Changing an antibody against the sulfurtransferase GlpE

The target is thiosulfate sulfurtransferase GlpE from Alphaproteobacteria: MNLLARIFGGKPADPDDWVEAADLAALLKSKTPPVIVDVRGPGEFSGPVGHIASARNIPLNQFPNHIAKLVAEPRALVLVCHSDRRSAAAAKMLRRAGRTKVAVLRGGMMGWRT

The starting antibody Fv, with heavy and light chains each numbered sequentially: VH: EVQLVESGGGLVQPGGSLRLSCAASEFTFSSYDMSWVRQAPGKGLEWVSVIGIEGNADYADSVKGRFTISRDNSKNTLYLQMNSLRAEDTGVYYCARDDDDTIAYWGQGTLVTVSS VL: DIQMTQSPSSLSASVGDRVTITCQASQDIINFFNWYQQKPGKAPKLLIFDATKLQTGVPSRFSASGSGTDFTFTISSLQPEDIATYYCHQDYSIPSTFGQGTRLEIK

Modelled complex:
């Protein structure tokens, strides 16, 4: 079973699909890596904790302006923040707008090791 | 109930060093991000640093390069190594457990005085 | 950094009074906002999280409202044990920041 199917395998009653840091690291090295959206502020994105190299920075307070484009994104989406509170909020916005397949990096950048 | 007990505060000269400890009990220490917050005498609260469960750390600009947060999950202990101390670092230092980025539970604090 | 500005900086009121404290964030922080109580000589205590939600064990005379940039904290009927300094706090982004505090005294 591939990693995408394990992470995004449907669970009708679970509002959030979580991804662990080790699994996301493997996905980023795969032939079909997910789109990474980092919802931290720009100062955090450029800050000392760093960011995932391929990530797009869309701060949470600006996230509503990007929902339509992200709903239409054909690739798997993984949302990231400092821990996971802001990214979970962004995932909720996407699910309410009709995107059911979106995952959150558990523990965010504080739990990320490369 | 969550327990956080700070120690290691005291009087130190400018340019000196101190290491603060925070003993955690009554919760799974390794599952939570942990913070230090300080309060200068008669002043407000200032976030100092946070450490994640994997050891990634972040710092207030006022302490970057001088302070190092660390944790030892096998000892349920959070640390703050404070180097190159300045008079402006004087205050009570609180250990805190973060619940989903919210600074939810606080220790009693330990006093650090930086004075000639 | 996000600046949090509280008003007033100090307040004196009688037992039974309705007390209101406000806090303004320098940018939109949605509901990533908290209120803390710090009694003299004690550690801060979380009262309100997510802008409006009472922490477990907090009396119902405490309430809060707001989102975005403007937040309000209310004590519906002031009690003697409510003597404290109250801090607002944003945990929207690092560094998290506190307001300067509001010192509440009983007349």
């Amino acid at each position: 079973m591939n990693l995408l199917a394990r992470i995004f395998g449907g669970k009708p009653a679970d509002p959030d699909d979580w991804v662990e840091a080790a699994d996301l690291a493997a996905l980023l090295k795969s032939k079909t890596p997910p789109v990474i959206v980092d919802v931290r502020g720009p100062g955090e994105f450029s800050g000392p904790v760093g960011h995932i190299a391929s990530a797009r920075n869309i701060p949470l307070n600006q996230f509503p302006n990007h929902i339509a484009k992200l709903v239409a994104e054909p690739r798997a989406l993984v949302l990231v923040c400092h821990s996971d509170r802001r990214s979970a909020a962004a995932a909720k916005m996407l699910r309410r707008a009709g995107r059911t397949k979106v995952a959150v990096l558990r523990g965010g950048m504080m739990g990320w090791r490369t | 109930e969550v327990q956080l007990v700070e120690s290691g505060g005291g009087l130190v000269q400018p340019g000196g060093s101190l290491r603060l400890s925070c003993a955690a009990s009554e919760f799974t220490f390794s599952s939570y991000d942990m913070s230090w917050v300080r309060q200068a005498p008669g002043k407000g609260l200032e976030w100092v640093s946070v450490i994640g469960i994997e050891g990634n750390a972040d710092y207030a600009d006022s302490v970057k390069g001088r302070f190092t947060i660390s944790r030892d999950n096998s000892k349920n202990t959070l640390y703050l190594q404070m180097n190159s101390l300045r008079a402006e670092d004087t205050g009570v230092y609180y250990c805190a457990r973060d619940d989903d980025d919210t600074i939810a539970y606080w220790g009693q604090g330990t006093l650090v005085t930086v004075s000639s | 950094d996000i600046q949090m500005t509280q008003s007033p900086s100090s307040l004196s009121a009688s037992v039974g009074d309705r007390v209101t404290i406000t806090c303004q964030a320098s940018q939109d922080i949605i509901n990533f906002f908290n209120w803390y109580q710090q009694k003299p000589g004690k550690a801060p205590k979380l009262l309100i999280f997510d802008a409006t939600k009472l922490q477990t064990g907090v009396p119902s005379r405490f309430s809060a409202s707001g989102s975005g940039t403007d937040f309000t904290f209310t004590i519906s009927s002031l009690q003697p044990e409510d003597i404290a300094t109250y801090y607002c706090h944003q945990d929207y982004s690092i560094p998290s920041t506190f307001g300067q505090g509001t010192r509440l005294e009983i007349k």

Every structure and binding outcome here is a computational prediction, not a measurement.

1. Light S93E changes a CDR-L3 serine that grazes the target's E44 and R86. The verdict is a probable improvement, and this becomes the working design. The contacts don't explain the gain, since the glutamate sits near the like charge of target E44.

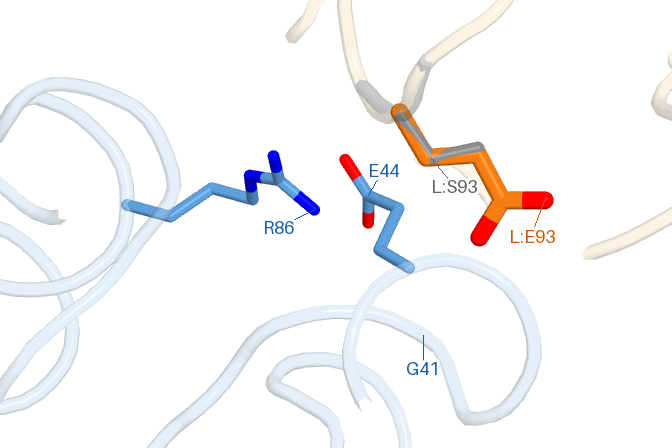
Light S93E near target G41, E44 and R86, with the old side chain gray, the new one orange and target residues blue. The close-ups each come from a single predicted structure, whose polar contacts are dashed; a bond that most other predictions lack is treated as absent in the text.

2. Heavy G52M adds a long side chain in CDR-H2, where glycine just brushes target M110. With it, the binder likely ranks far below the working design. No reliable complex emerges, perhaps because there is too little room for methionine.

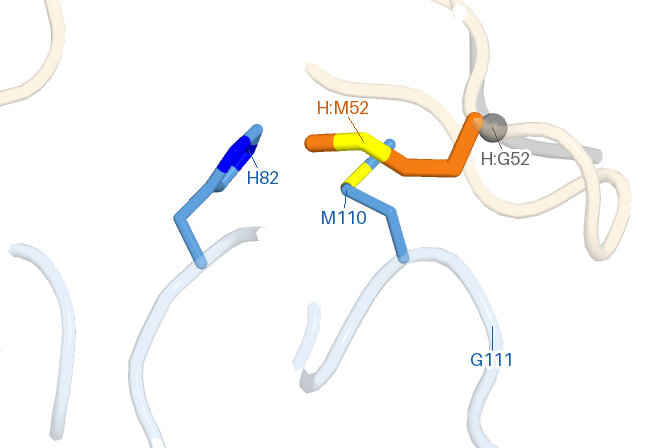
Heavy G52M laid onto the earlier pose, with target H82, M110 and G111.

3. Light Y92M replaces a CDR-L3 tyrosine that rests against target L60, N61 and R86 and hydrogen-bonds to the last two. Predicted binding is reduced. Methionine keeps the L60 and N61 packing and the backbone bond to R86, but loses the R86 packing and both bonds to N61. Light I30 also leaves N61. Tyrosine's ring and hydrogen bonding both seem useful here.

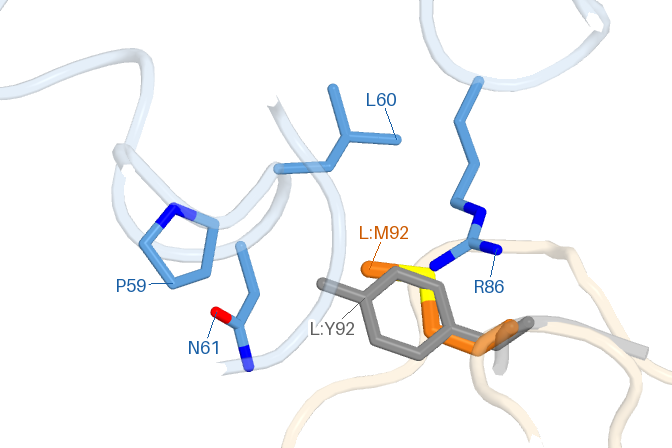
Light Y92M with target P59, L60, N61 and R86.

4. Heavy D100R reverses a charge in CDR-H3. The aspartate lies near the target's equally negative D84, while touching R85 and bonding to it through the backbone. This is a probable large improvement, and it is carried forward. Arginine keeps the R85 contacts and adds a salt bridge to D84 and a bond to its backbone. Heavy D101 also gains contacts with target H82 and S83. Turning repulsion into attraction is the likely reason.

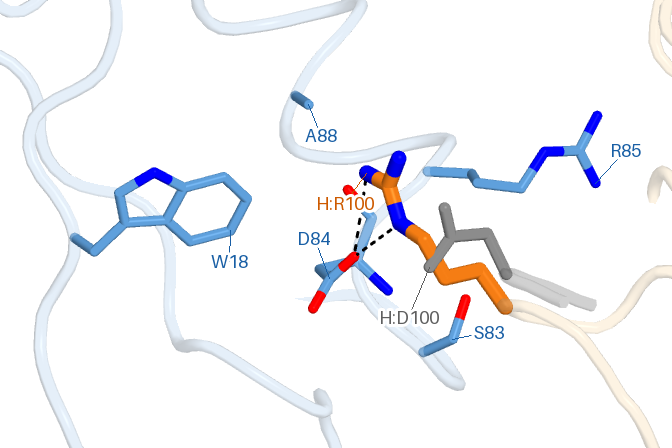
Heavy D100R with target W18, S83, D84, R85 and A88.

5. Heavy D33M, heavy E54V and light I94V come together. Heavy D33, in CDR-H1, touches target M110, and heavy E54, in CDR-H2, touches G111. Light I94, in CDR-L3, meets target E44 and H82, with a backbone bond to E44. The variant likely ranks above the working design, and takes its place. All three keep their contacts, heavy V54 also reaches target R113, and heavy R100 trades its bond to the D84 backbone for one to S83. Shedding two charges near the greasy M110 may help, but no change can be credited alone.

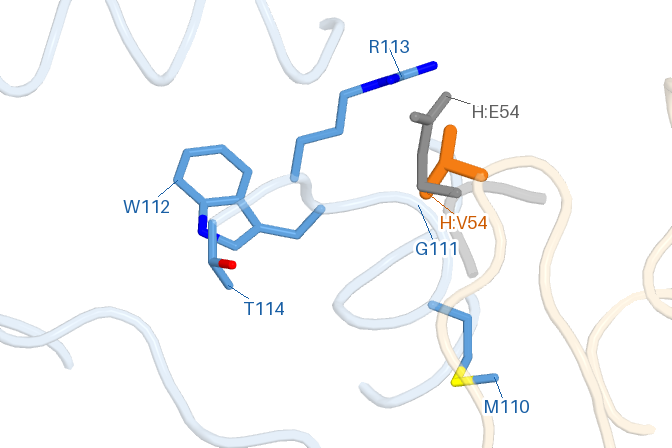
Heavy E54V with target M110, G111, W112, R113 and T114.

6. This variant combines heavy V50L, light D50G and light Y92P. Heavy V50, in CDR-H2, skims target H82 and M110; light D50, in CDR-L2, forms a salt bridge with R85; and light Y92 holds L60, N61 and R86. Modelled binding drops sharply, and the complex cannot be placed with confidence. Glycine cannot make the salt bridge and proline lacks tyrosine's hydrogen-bonding groups, but the blame can't be divided.

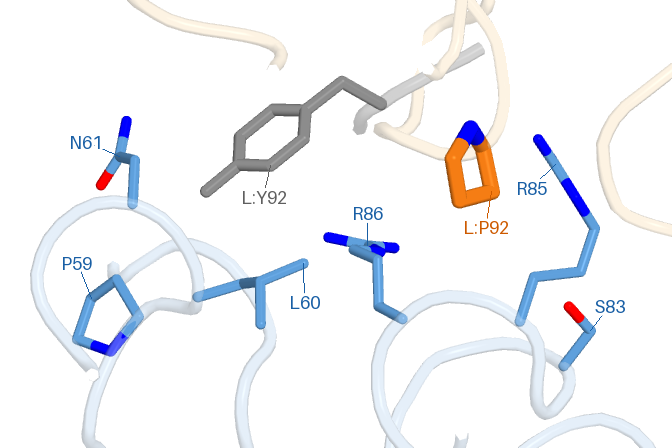
Light Y92P laid onto the earlier pose, with target P59, L60, N61, S83, R85 and R86.

7. Heavy V50W alone enlarges the valine at the edge of target H82 and M110. The result is a probable large impairment. Tryptophan does settle against both, but hydrogen bonds disappear from heavy D58 to target H82, and from heavy R100 and D101 to S83. The ring apparently crowds out a more valuable polar network.

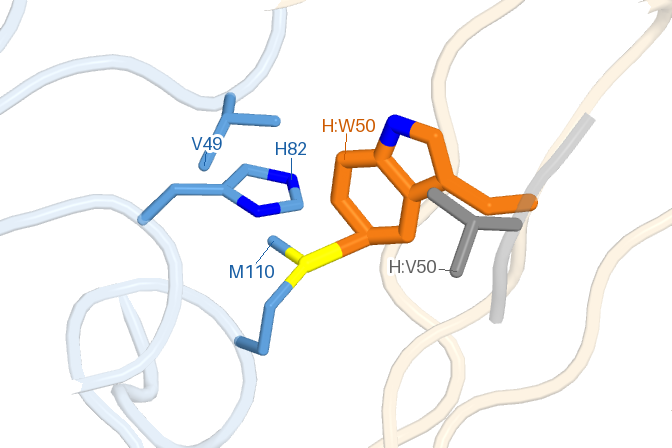
Heavy V50W with target V49, H82 and M110.

8. Next come heavy A57E, heavy D101Y and light D91E. Heavy A57, in CDR-H2, lightly touches target V49 and M110; heavy D101, in CDR-H3, hydrogen-bonds to H82 and S83; and light D91, in CDR-L3, pairs with R85. The binder likely falls well below the working design. Light E91 keeps the salt bridge and heavy E57 stays peripheral, but heavy Y101 only grazes R85, and heavy R100 loses its S83 bond. That makes the loss of heavy D101 the main suspect, though it isn't isolated.

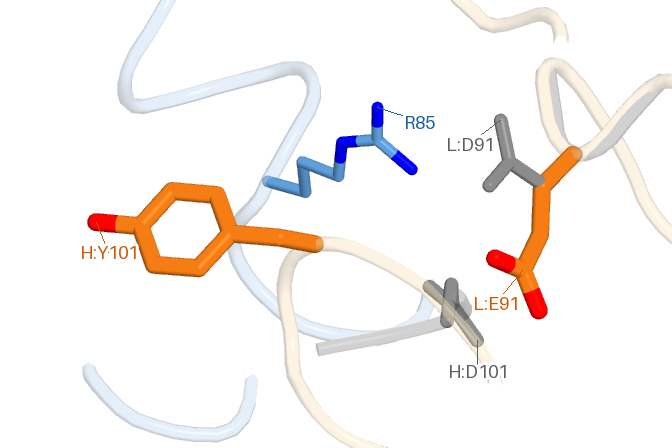
Heavy D101Y and light D91E near target R85, with the old binder laid onto the new pose.

9. Heavy T102R replaces a CDR-H3 threonine that hydrogen-bonds to target R85. Predicted binding is essentially unaltered, so the working design stays. The bond gives way to two neighboring positive charges. New bonds from heavy N56 and light Y92 to the target's backbone may offset that cost.

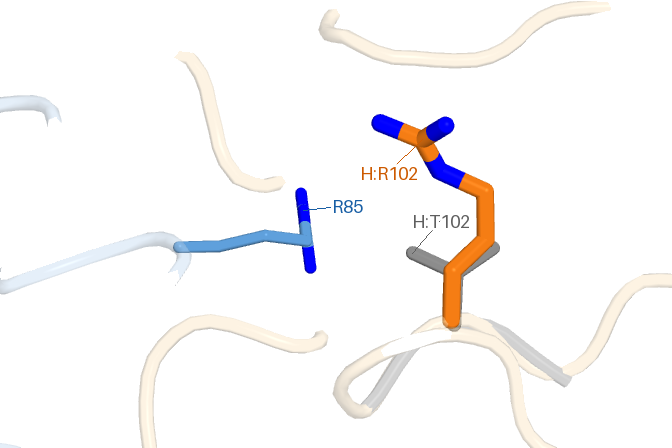
Heavy T102R beside target R85.

10. Heavy M33F swaps the methionine lying against target M110 for an aromatic ring. It is a probable wash and is not kept. Phenylalanine touches both M110 and S83, while heavy R100 loses its backbone bond to target R85. Either hydrophobic side chain seems to serve.

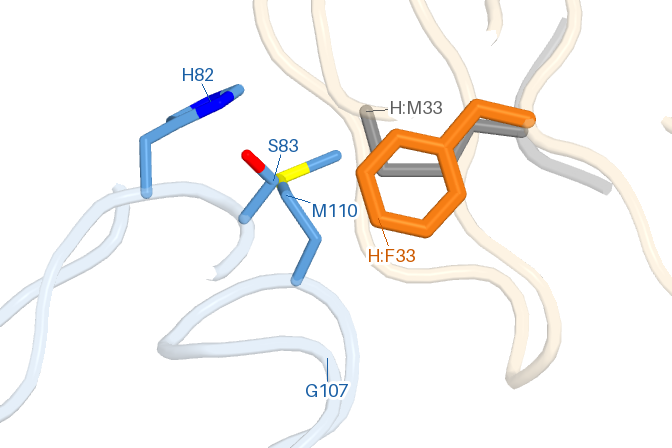
Heavy M33F with target H82, S83, G107 and M110.

11. Heavy D99Y, heavy D101S and light F32Y arrive together. In CDR-H3, heavy D99 brushes target R85 and heavy D101 bonds to H82 and S83. Light F32, in CDR-L1, lies against L60, R85 and R86. The variant likely ranks far beneath the working design. Light Y32 keeps that packing, but heavy Y99 finds no lasting contact, heavy S101 makes only glancing ones, and heavy R100 lets go of S83. Suspicion again falls on losing heavy D101, although removing heavy D99's charge near R85 could also matter.

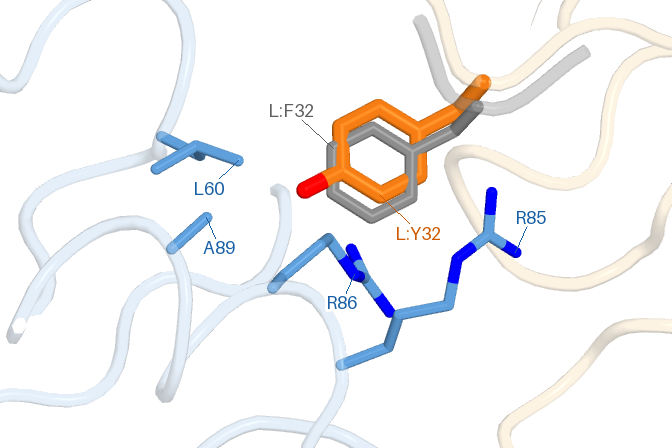
Light F32Y with target L60, R85, R86 and A89.

12. Light V94I restores the original isoleucine where valine meets target E44 and H82. Computed binding holds steady, and valine stays. The packing and the backbone bond to E44 are the same, which suggests that the gain in variant 5 came mainly from its heavy-chain changes.

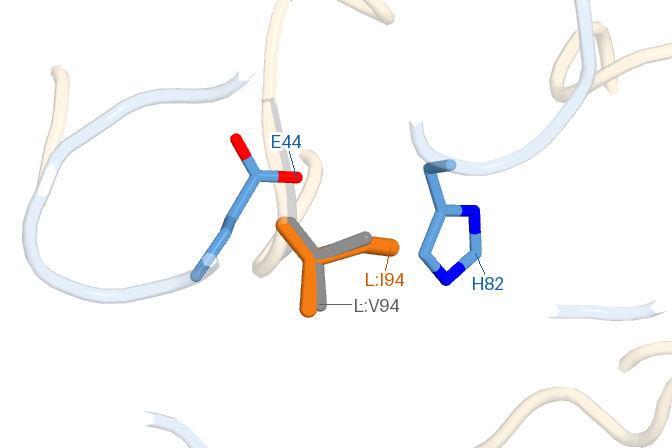
Light V94I with target E44 and H82.

13. Heavy G52S puts a small polar side chain on the glycine next to target M110. This is probably a tie, and is set aside. Serine touches M110 and bonds to its backbone, as does heavy N56, while heavy R100 loses its backbone bond to R85. The site appears to have room for serine, though not methionine.

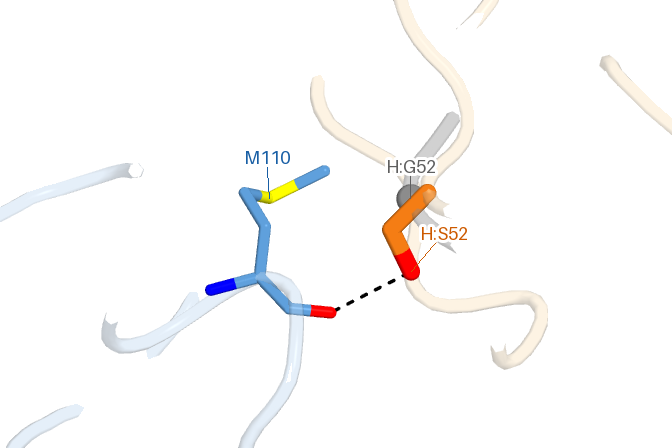
Heavy G52S beside target M110.

14. Heavy V54S changes the valine resting on target G111 and R113. The binder likely ranks alongside the working design, which remains in place. Serine keeps G111 and exchanges the R113 contact for a bond to the M110 backbone, plausibly an even trade.

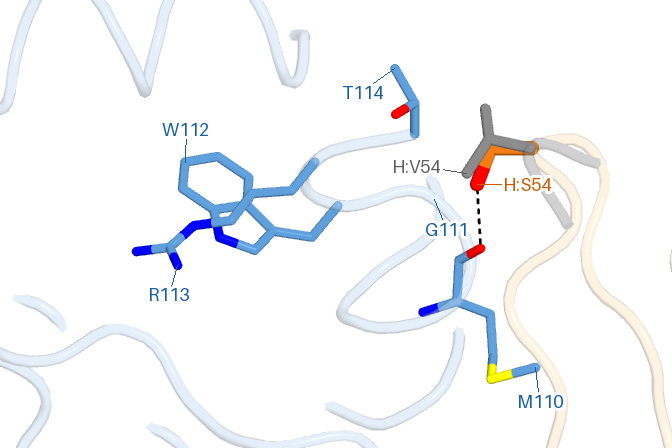
Heavy V54S with target M110, G111, W112, R113 and T114.

15. Heavy G52R, N56Y and D101G form one variant. Heavy G52 borders target M110; heavy N56, in CDR-H2, touches M110 and bonds to the backbone of M109 and W112; and heavy D101 holds H82 and S83. Predicted binding is greatly reduced, with no trustworthy arrangement of the complex. Crowding at heavy 52 or removal of either hydrogen-bonding side chain could be responsible.

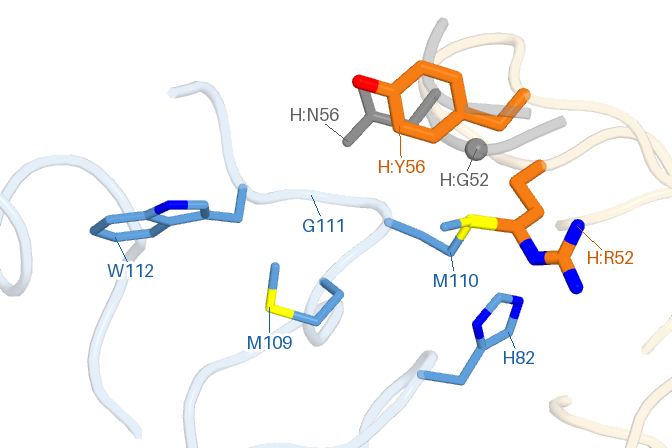
Heavy N56Y and G52R with target H82, M109, M110, G111 and W112.

16. Heavy D58E lengthens a CDR-H2 aspartate that touches target V49 and hydrogen-bonds to H82. It probably makes no difference, and aspartate stays. Glutamate makes both contacts, so the extra length seems easily absorbed.

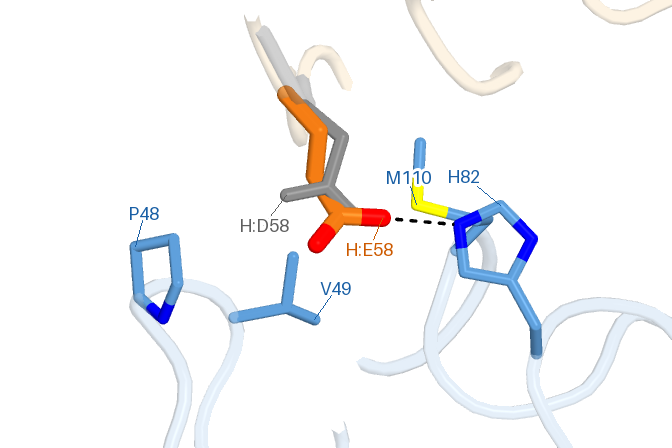
Heavy D58E with target P48, V49, H82 and M110.

17. Heavy A57V enlarges the alanine on the fringe of target V49 and M110. The variant likely sits level with the working design and is not adopted. Valine still only skims both residues, suggesting that this position contributes little.

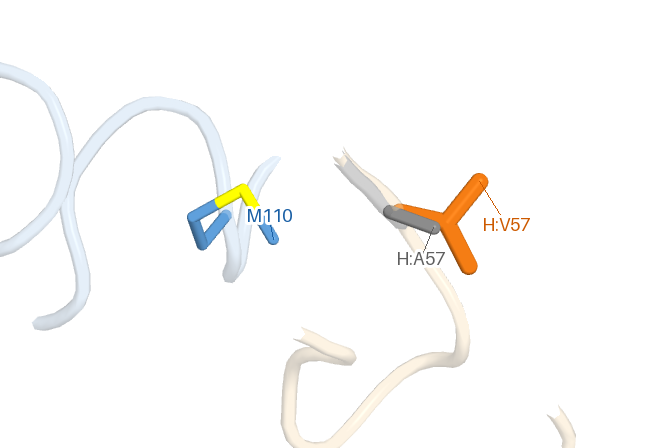
Heavy A57V beside target M110.

The best design overall is variant 5, predicted to bind far better than the start. It carries heavy D33M, E54V and D100R with light S93E and I94V: VH: EVQLVESGGGLVQPGGSLRLSCAASEFTFSSYMMSWVRQAPGKGLEWVSVIGIVGNADYADSVKGRFTISRDNSKNTLYLQMNSLRAEDTGVYYCARDDRDTIAYWGQGTLVTVSS VL: DIQMTQSPSSLSASVGDRVTITCQASQDIINFFNWYQQKPGKAPKLLIFDATKLQTGVPSRFSASGSGTDFTFTISSLQPEDIATYYCHQDYEVPSTFGQGTRLEIK

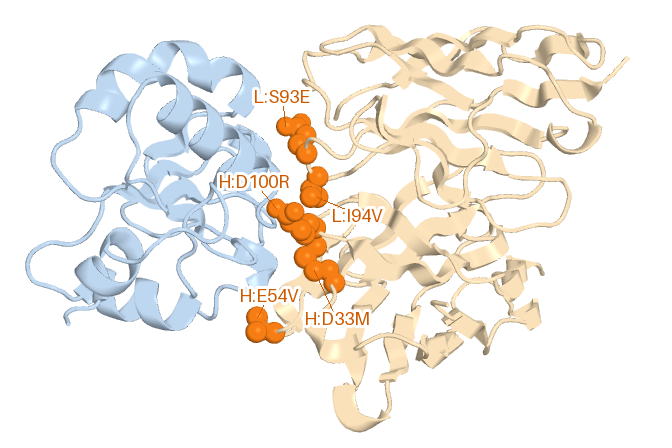
The final complex, target pale blue and binder pale orange, with side chains that differ from the start as orange spheres.

The predictions favor a binder that matches the charges along the target's H82 to R86 stretch. Arginine at heavy 100, facing D84, gives the clearest gain. Aspartates at light 50 and 91 pair with R85, while aspartate at heavy 101 and either acid at heavy 58 hydrogen-bond to H82, the former also to S83. Every variant that replaces heavy D101 fares much worse, though always alongside other changes.

Around target L60, N61 and R86, the models favor tyrosine at light 92, supported by light I30 and F32. Near target M110, they accept methionine or phenylalanine at heavy 33 and valine or serine at heavy 54, with heavy N56 bonding to the target's backbone. Light 94 takes valine or isoleucine, and glutamate is preferred to serine at light 93 for no evident reason.

The things to avoid, on these predictions, are bulk at heavy 50 and 52, a negative charge facing target D84, and extra packing bought at the cost of the hydrogen bonds to H82 and S83.